# Mutating a nanobody against a UPF0033 domain-containing protein

The surface covered by this nanobody was mostly helical, with an adjoining loop, and combined tryptophan, proline, leucine and methionine side chains with several arginines. It belonged to a UPF0033 domain-containing protein from Sphingomonadales.

Target sequence: MTNEASTLVVDARGMRCPWPALRLARAMREAADVLLIADDPQAGREVTAMAGEHGWSVETDSASAADEGRWRVRR

Starting nanobody: QLQLQESGPGLVKPSETLSLTCTVSGGSISTSGYLWGWIRQPPGKGLEWIGHILDGVVRFYNPSLENRVTISVDTSKNQFSLKLSSVTAADTAVYYCARGNEDGEGDIVEAVEYRGQGTLVTVSS

A model of the two together, with the target as the first chain:
Amino acid sequence: MTNEASTLVVDARGMRCPWPALRLARAMREAADVLLIADDPQAGREVTAMAGEHGWSVETDSASAADEGRWRVRR
Amino acid sequence: QLQLQESGPGLVKPSETLSLTCTVSGGSISTSGYLWGWIRQPPGKGLEWIGHILDGVVRFYNPSLENRVTISVDTSKNQFSLKLSSVTAADTAVYYCARGNEDGEGDIVEAVEYRGQGTLVTVSS
């Protein structure tokens, strides 16, 4: 039993604005701990704005590639 | 039966702000899981996404327009609005308010499930 096994992974690579953030929002209605993966350049700004509106915490994963982001979002 | 109705001036002068309101009946704009927003169709062209609000709080704007667009919500009146600043003739279009499916991909206009009848806004001197 590990916390990583309970994290809901949302893979939104290949999707463009606004779909990565919308997938995150949908996932956050069902889970308190979500990892979003996206490669749209707009994704980080949208994730940050959405988390701020909802009071969610966001941590950027240092394993992100230069053209791909990973955000761990919790409520 | 959900209905959306656009209202606002049909003529706007260049450099001024286009302002429209969508009044929703038969459903609440506060209901979770829906995108409420605006699309438009310039003459002779396809539908173009302007922006949406998710769950009444989170705003998404078309990046090509985002510096000129504000979408607002008044839940007490069950209305949401569009302001598009610094308009030019290129902003002449039929404007529709819309409710969309958050569960799509690709072009966001394809996620629209309901829209109003549309209102023509002409930008002209």
């Amino acid at each position: 039993m590990t916390n990583e096994a309970s994290t809901l992974v949302v893979d939104a690579r290949g999707m463009r604005c606004p779909w990565p953030a919308l997938r995150l929002a949908r996932a956050m209605r069902e889970a308190a701990d979500v990892l979003l993966i996206a490669d749209d350049p707009q994704a980080g700004r949208e994730v940050t704005a959405m988390a701020g509106e909802h009071g969610w915490s966001v941590e950027t994963d240092s394993a992100s590639a230069a053209d791909e982001g990973r955000w761990r979002v919790r409520r | 039966q959900l209905q959306l109705q656009e209202s606002g001036p049909g003529l706007v002068k260049p450099s001024e702000t286009l302002s429209l309101t969508c009044t929703v009946s038969g459903g609440s704009i506060s209901t979770s899981g829906y995108l409420w927003g605006w699309i438009r169709q310039p003459p002779g062209k396809g539908l173009e996404w302007i922006g949406h609000i998710l769950d009444g709080v989170v705003r998404f704007y078309n990046p090509s327009l985002e510096n000129r667009v504000t979408i607002s919500v008044d839940t007490s009146k069950n209305q949401f609005s569009l302001k598009l600043s610094s308009v030019t003739a290129a902003d002449t279009a039929v404007y529709y308010c819309a409710r969309g499916n958050e569960d799509g991909e690709g072009d966001i206009v394809e996620a629209v499930e309901y829209r109003g009848q549309g209102t023509l806004v002409t930008v002209s001197s």

All structures and binding outcomes here were predicted by computer, not measured. Each trial was compared with the template, meaning the best design up to that point. Residues are numbered sequentially along each chain, not by an antibody scheme, and every mutation was in the binder.

## Trial 1: V58→S and G106→E

V58 in CDR2 lay against target M50 and H54, while G106 in CDR3 made a backbone hydrogen bond to target W19. The mutations were computed to be neutral. S58 still reached M50, and E106 only grazed W19, suggesting that the lost contacts were dispensable.

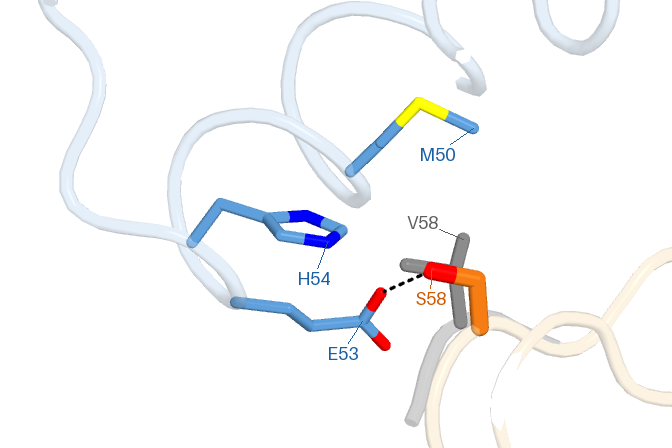
V58→S beside target M50, E53 and H54, with the old side chain gray, the new one orange and target residues blue. The close-ups each come from a single predicted structure, whose polar contacts are dashed; the text follows the consensus of the predictions, so the two can differ.

## Trial 2: V58→S and A111→F

V58 touched target M50 and H54, and A111 in CDR3 rested on target W19. Predicted binding stayed about the same. Serine traded the packing for a hydrogen bond to target E53, and phenylalanine remained on W19, with no evident benefit from its larger surface.

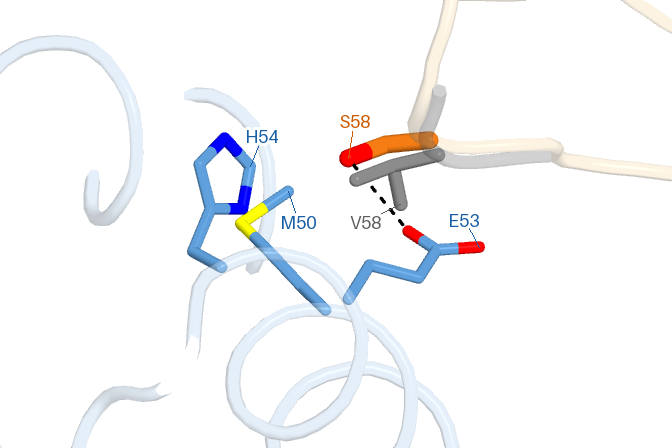
V58→S with target M50, E53 and H54.

## Trial 3: D103→Q and I108→F

In CDR3, D103 formed a salt bridge with target R26, and I108 sat against target P18 and W19. This pair was computed to be unfavorable. The variant could not be placed reliably, so lost charge and crowding by the ring remained only possible explanations.

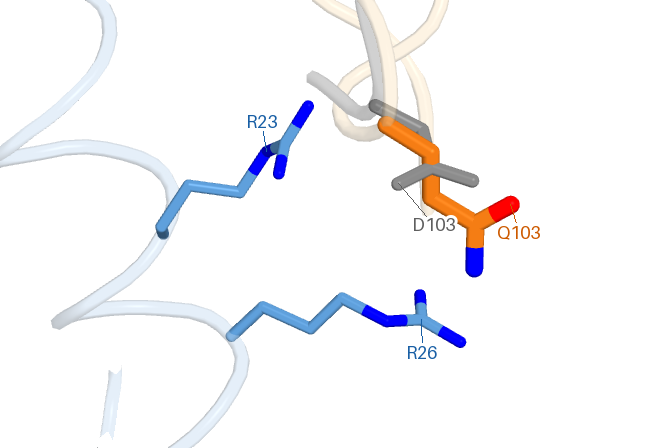
D103→Q with target R23 and R26.

## Trial 4: F60→L and E105→D

F60 in CDR2 covered target P18, A21, L22 and M50, whereas E105 in CDR3 brushed target M15, W19 and R23. The computed effect was negligible. New contacts were uncertain, but keeping one residue hydrophobic and the other acidic may have made both tolerable.

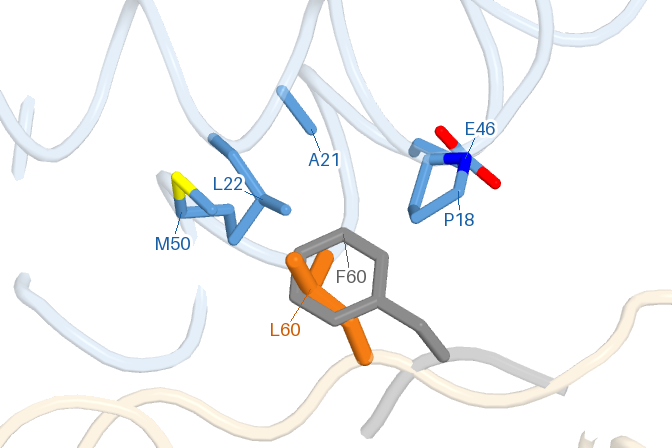
F60→L with target P18, A21, L22 and M50.

## Trial 5: V57→T and D103→P

V57 in CDR2 scarcely reached target E53, and D103 paired with target R26. The computed outcome was unfavorable, with no dependable binding geometry. Proline removed the charge and restricted the backbone, either of which could have disturbed CDR3.

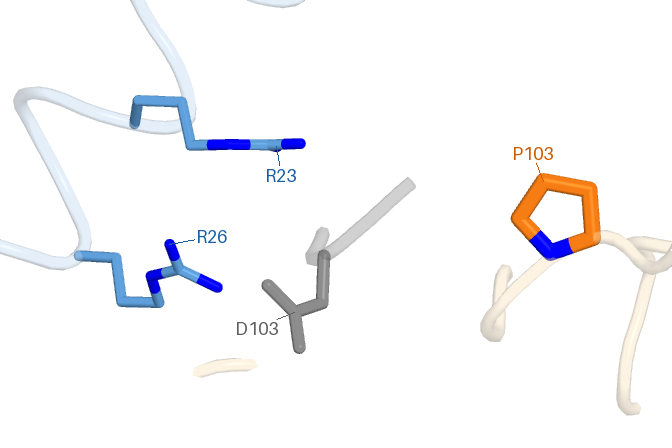
D103→P laid onto the template's pose, with target R23 and R26.

## Trial 6: E102→Q and D107→M

In CDR3, E102 lay along target R26 and formed a salt bridge with target R29, while D107 skimmed target W19. Replacing them was computed to be unfavorable. The contacts were unresolved, though losing both acids plausibly reduced attraction to this arginine-rich surface.

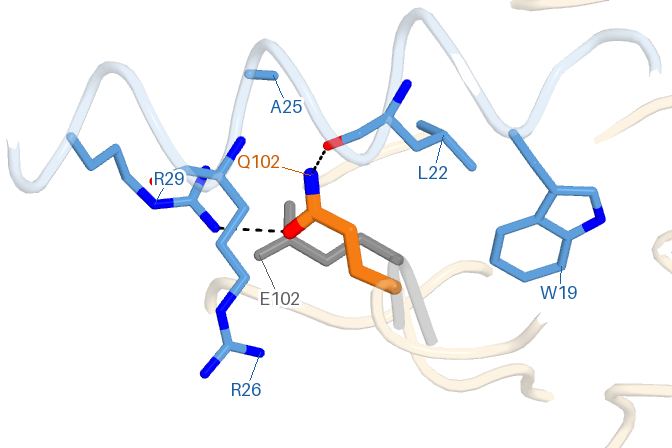
E102→Q with target R26 and R29.

## Trial 7: D103→W and G104→W

D103 bridged to target R26, and its neighbor G104 made a backbone hydrogen bond to target R23. The tryptophans were computed to be unfavorable. Their placement was uncertain, but such large rings may have fitted poorly where the loop had been small, flexible and acidic.

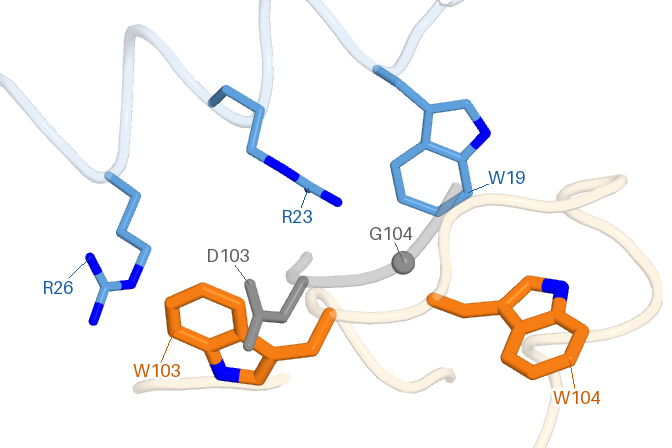
D103→W and G104→W with target W19, R23 and R26.

## Trial 8: D103→N and D107→I

D103 offered its charge to target R26, while D107 made only glancing contact with target W19. The prediction was unfavorable and gave no trustworthy pose. Asparagine nearly matched aspartate in size, which pointed toward charge as the cause, although either position could have been responsible.

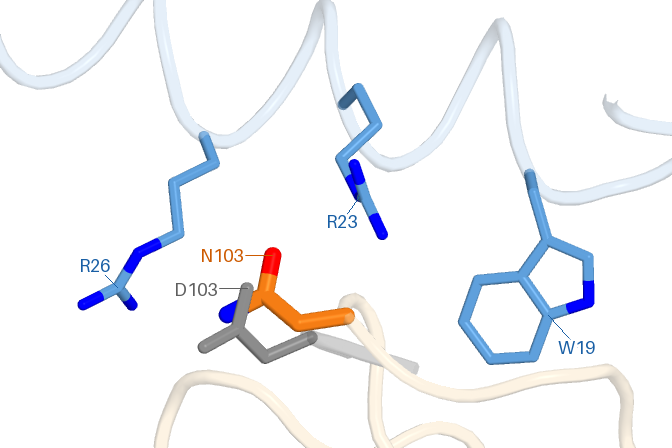
D103→N with target W19, R23 and R26.

## Trial 9: G104→I and G106→D

These glycines made backbone hydrogen bonds to target R23 and W19, respectively. Giving them side chains was computed to be unfavorable, and the binding arrangement was unclear. Since position 106 had accepted an acid in trial 1, the branched isoleucine at 104 was the likelier cause.

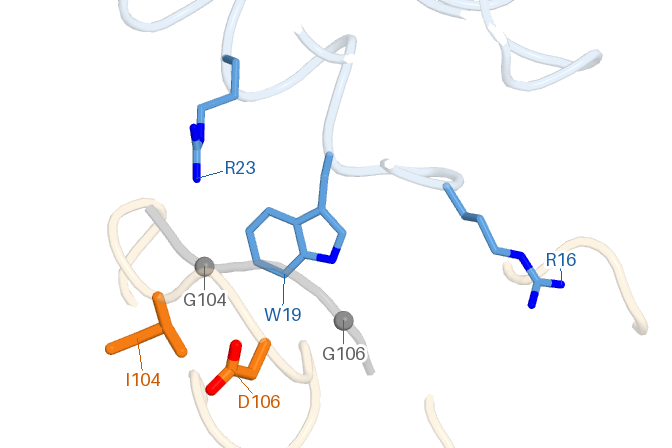
G104→I and G106→D with target R16, W19 and R23.

## Trial 10: F60→V and D103→E

F60 spanned target P18, A21, L22 and M50, and D103 held its salt bridge to target R26. Together the mutations were computed to be favorable, and both entered the template.

V60 kept P18 and L22. E103 preserved the salt bridge and added a backbone hydrogen bond to target R23, while binder L35 in CDR1 gained contact with target W19. A smaller hydrophobic residue and a longer acid may have let the loops settle more closely, though their effects could not be separated.

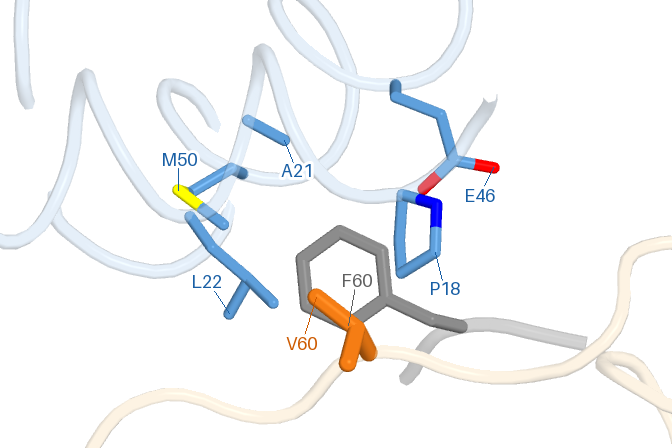
F60→V with target P18, A21, L22 and M50.

## Trial 11: R59→K and E105→Y

In the new template, R59 in CDR2 formed a salt bridge with target E53. E105 leaned on target M15, its backbone hydrogen-bonded to that of target R16. The variant was computed to be unfavorable. With no reliable pose, the cause stayed open, but replacing a CDR3 acid with a bulky ring was a candidate.

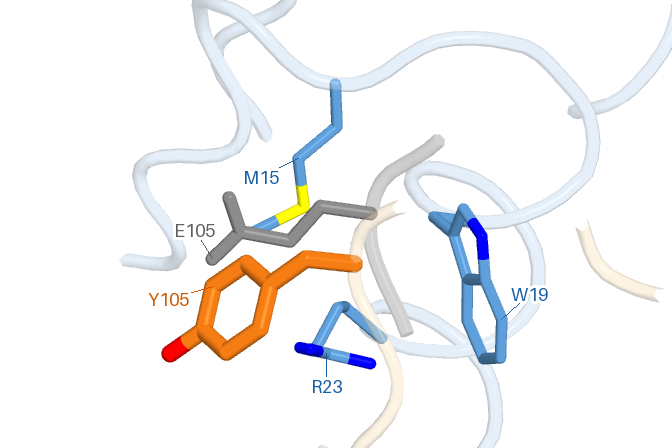
E105→Y with target M15, W19 and R23.

## Trial 12: L54→W and E102→D

L54 in CDR2 touched target L22. E102 lay against target R26, with salt bridges to target R26 and R29 and a backbone hydrogen bond to target R23. The computed result was favorable, and both mutations were carried forward.

W54 stretched across target L22, A25, R26 and R29, and binder D55 gained packing against R29. D102 concentrated on R26 through a salt bridge and a backbone hydrogen bond. The broad indole probably suited this helix because arginine side chains offer packing surface as well as charge, and the shorter acid may have left it room.

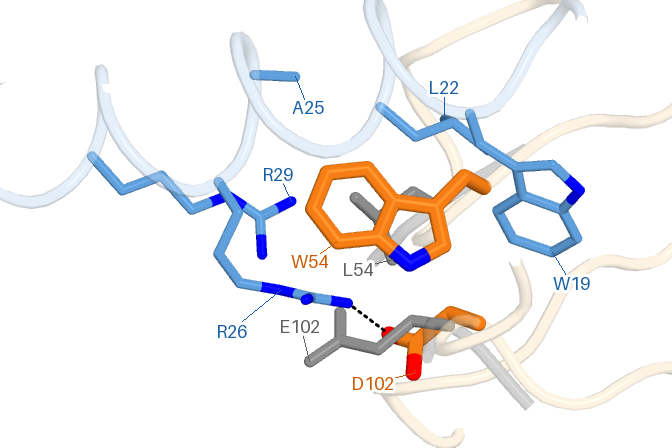
L54→W and E102→D with target L22, A25, R26 and R29.

## Trial 13: W54→V and D102→W

W54 covered target L22, A25, R26 and R29, and D102 paired with R26. These mutations were computed to be strongly unfavorable. No clear pose emerged, but tryptophan at 102 apparently could not make up for removing both the ring at 54 and the acid.

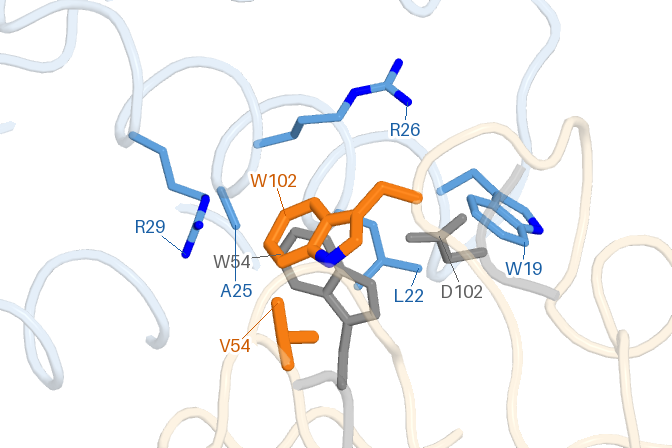
W54→V and D102→W with target L22, A25, R26 and R29.

## Trial 14: W54→R and G104→D

W54 lay along the target helix bearing R26 and R29, while G104 hydrogen-bonded through the backbone to target R23. A strongly unfavorable change was computed, and the contacts could not be assigned. Arginine may have been repelled by the target's arginines, and aspartate may have strained the loop.

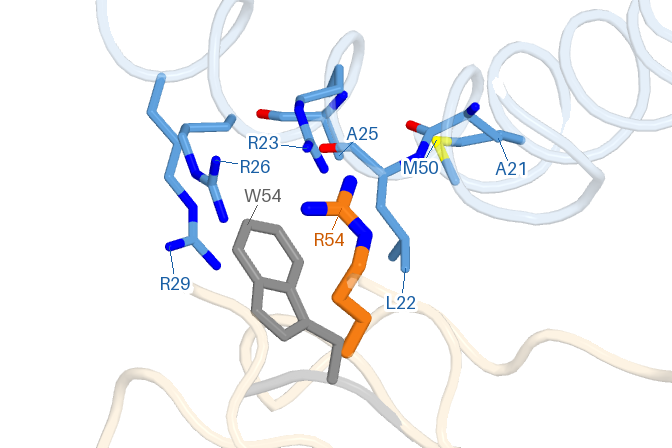
W54→R laid onto the template's pose, with target L22, A25, R26 and R29.

## Trial 15: W54→L and E105→D

W54 contacted target L22, A25, R26 and R29, and E105 engaged target M15 and the backbone of target R16. The pair was computed to be highly unfavorable.

D105 retained the glutamate's contacts, but L54 reached only L22, so lost tryptophan packing was the likeliest reason. E105→D had also been part of a neutral pair in trial 4, which supported that reading.

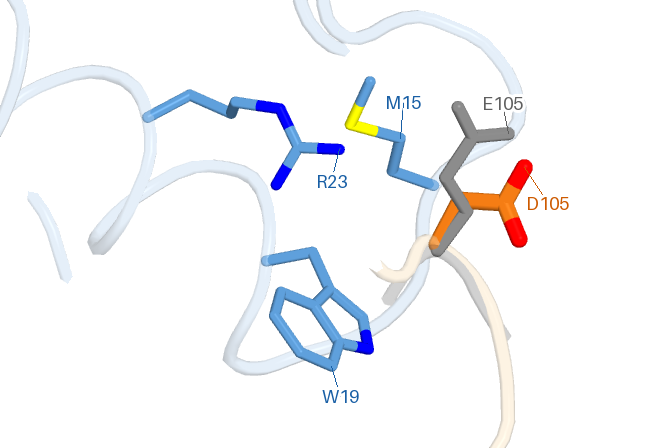
E105→D with target M15, W19 and R23.

## Trial 16: W54→L and G104→S

W54 extended from target L22 to R29, and G104 made its backbone bond to target R23. The computed effect was markedly unfavorable. The pose was uncertain, but leucine presumably covered less of the helix, and losing glycine may have added to the cost.

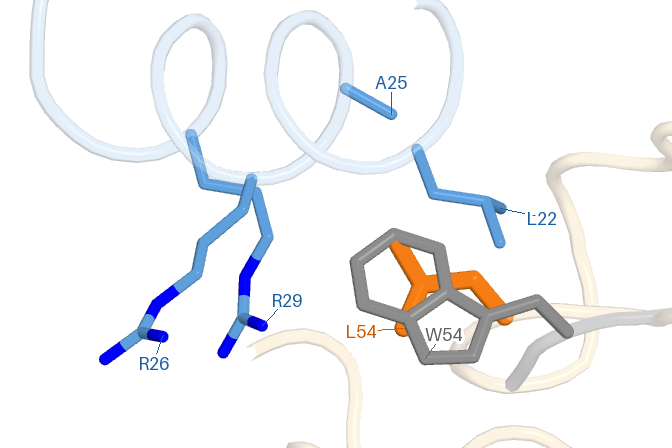
W54→L with target L22, A25, R26 and R29.

## Trial 17: W54→L and V60→I

W54 rested on target L22, A25, R26 and R29, and V60 on target P18 and L22. This combination was computed to be very unfavorable, without a well-defined pose. Isoleucine was a modest change, so the shared W54→L mutation was again the likelier explanation.

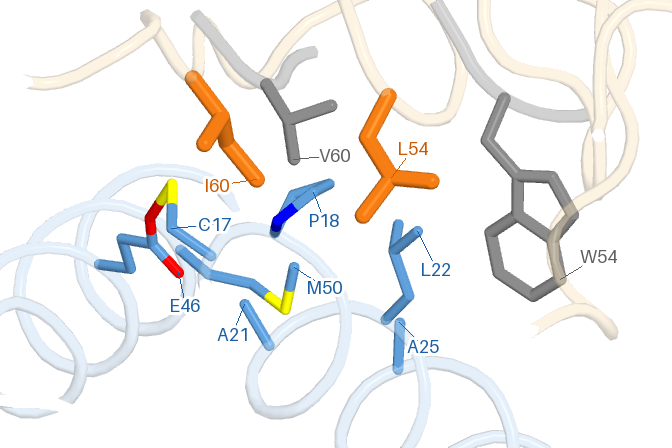
W54→L and V60→I with target P18, L22, A25 and M50.

## Trial 18: G104→N and E105→Y

G104 made a backbone hydrogen bond to target R23, while E105 met target M15 and R16. Even with W54 intact, the prediction was strongly unfavorable. No new contacts could be trusted, but the larger side chains may have distorted the CDR3 backbone that made these bonds.

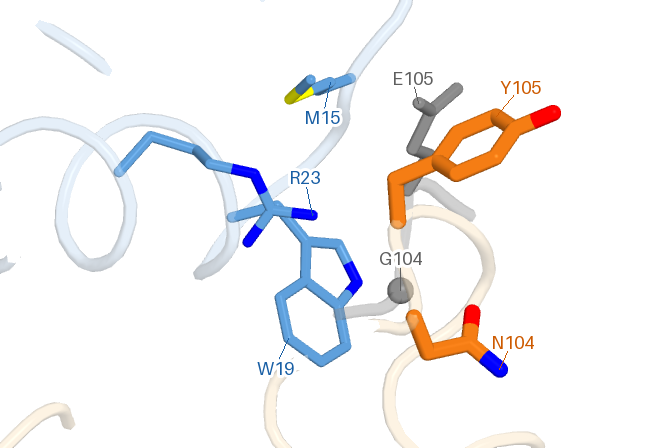
G104→N and E105→Y with target M15, W19 and R23.

## Trial 19: R59→K and I108→L

In this template R59 only brushed target E53, and I108 lay against target P18 and W19. The mutations were computed to be favorable, and both were kept.

K59 had no consistent target contact, while L108 touched the same residues as isoleucine. The contacts therefore did not explain the gain, though leucine's different branching may have fitted better.

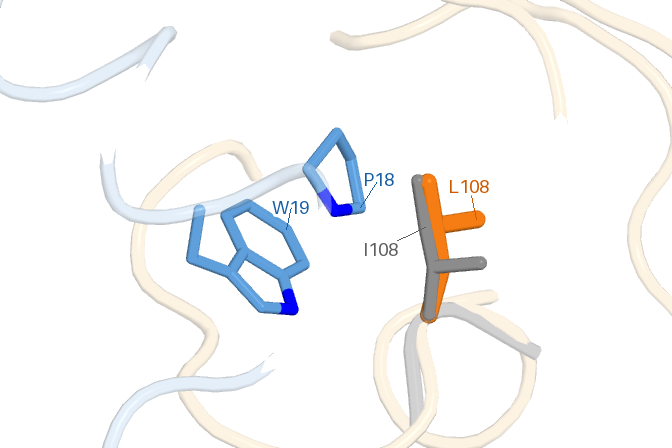
I108→L with target P18 and W19.

## The resulting design

The best design overall came from trial 19: QLQLQESGPGLVKPSETLSLTCTVSGGSISTSGYLWGWIRQPPGKGLEWIGHIWDGVVKVYNPSLENRVTISVDTSKNQFSLKLSSVTAADTAVYYCARGNDEGEGDLVEAVEYRGQGTLVTVSS

It carried L54→W, R59→K, F60→V, E102→D, D103→E and I108→L. Its predicted binding was far more favorable than that of the starting nanobody, with moderate confidence in the modelled interface.

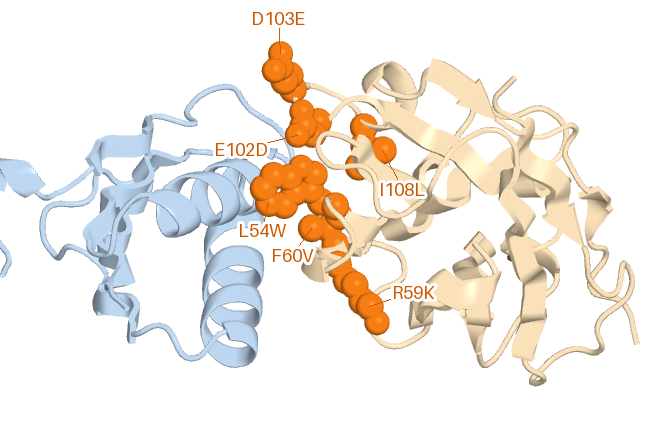
The final complex, with the target pale blue, the binder pale orange and side chains that differ from the start as orange spheres.

## What the predictions favored against this target

Mutations came in pairs, so preferences at single positions were inferences. The clearest was for tryptophan at binder position 54, lying across target L22, A25, R26 and R29. The target's hydrophobic patch of P18, W19 and L22 was met by medium-sized aliphatic side chains at binder L35, V60 and L108, supported by A111 and framework W49.

Around this patch, the predictions favored acids facing arginines: binder D55 with target R29, binder D102 with target R26, and framework E66 with target R45. Every variant lacking an acid at binder position 103 fared worse, although E103 was not among the final design's main contacts. CDR3 also appeared to depend on backbone hydrogen bonds, from binder G104 to target R23 and from binder E105 to target R16. Binder positions 58, 106 and 111 seemed more tolerant.

The predictions argued against replacing binder W54 with a smaller or positive residue, removing acids from CDR3, adding a side chain at G104, or placing tyrosine at position 105.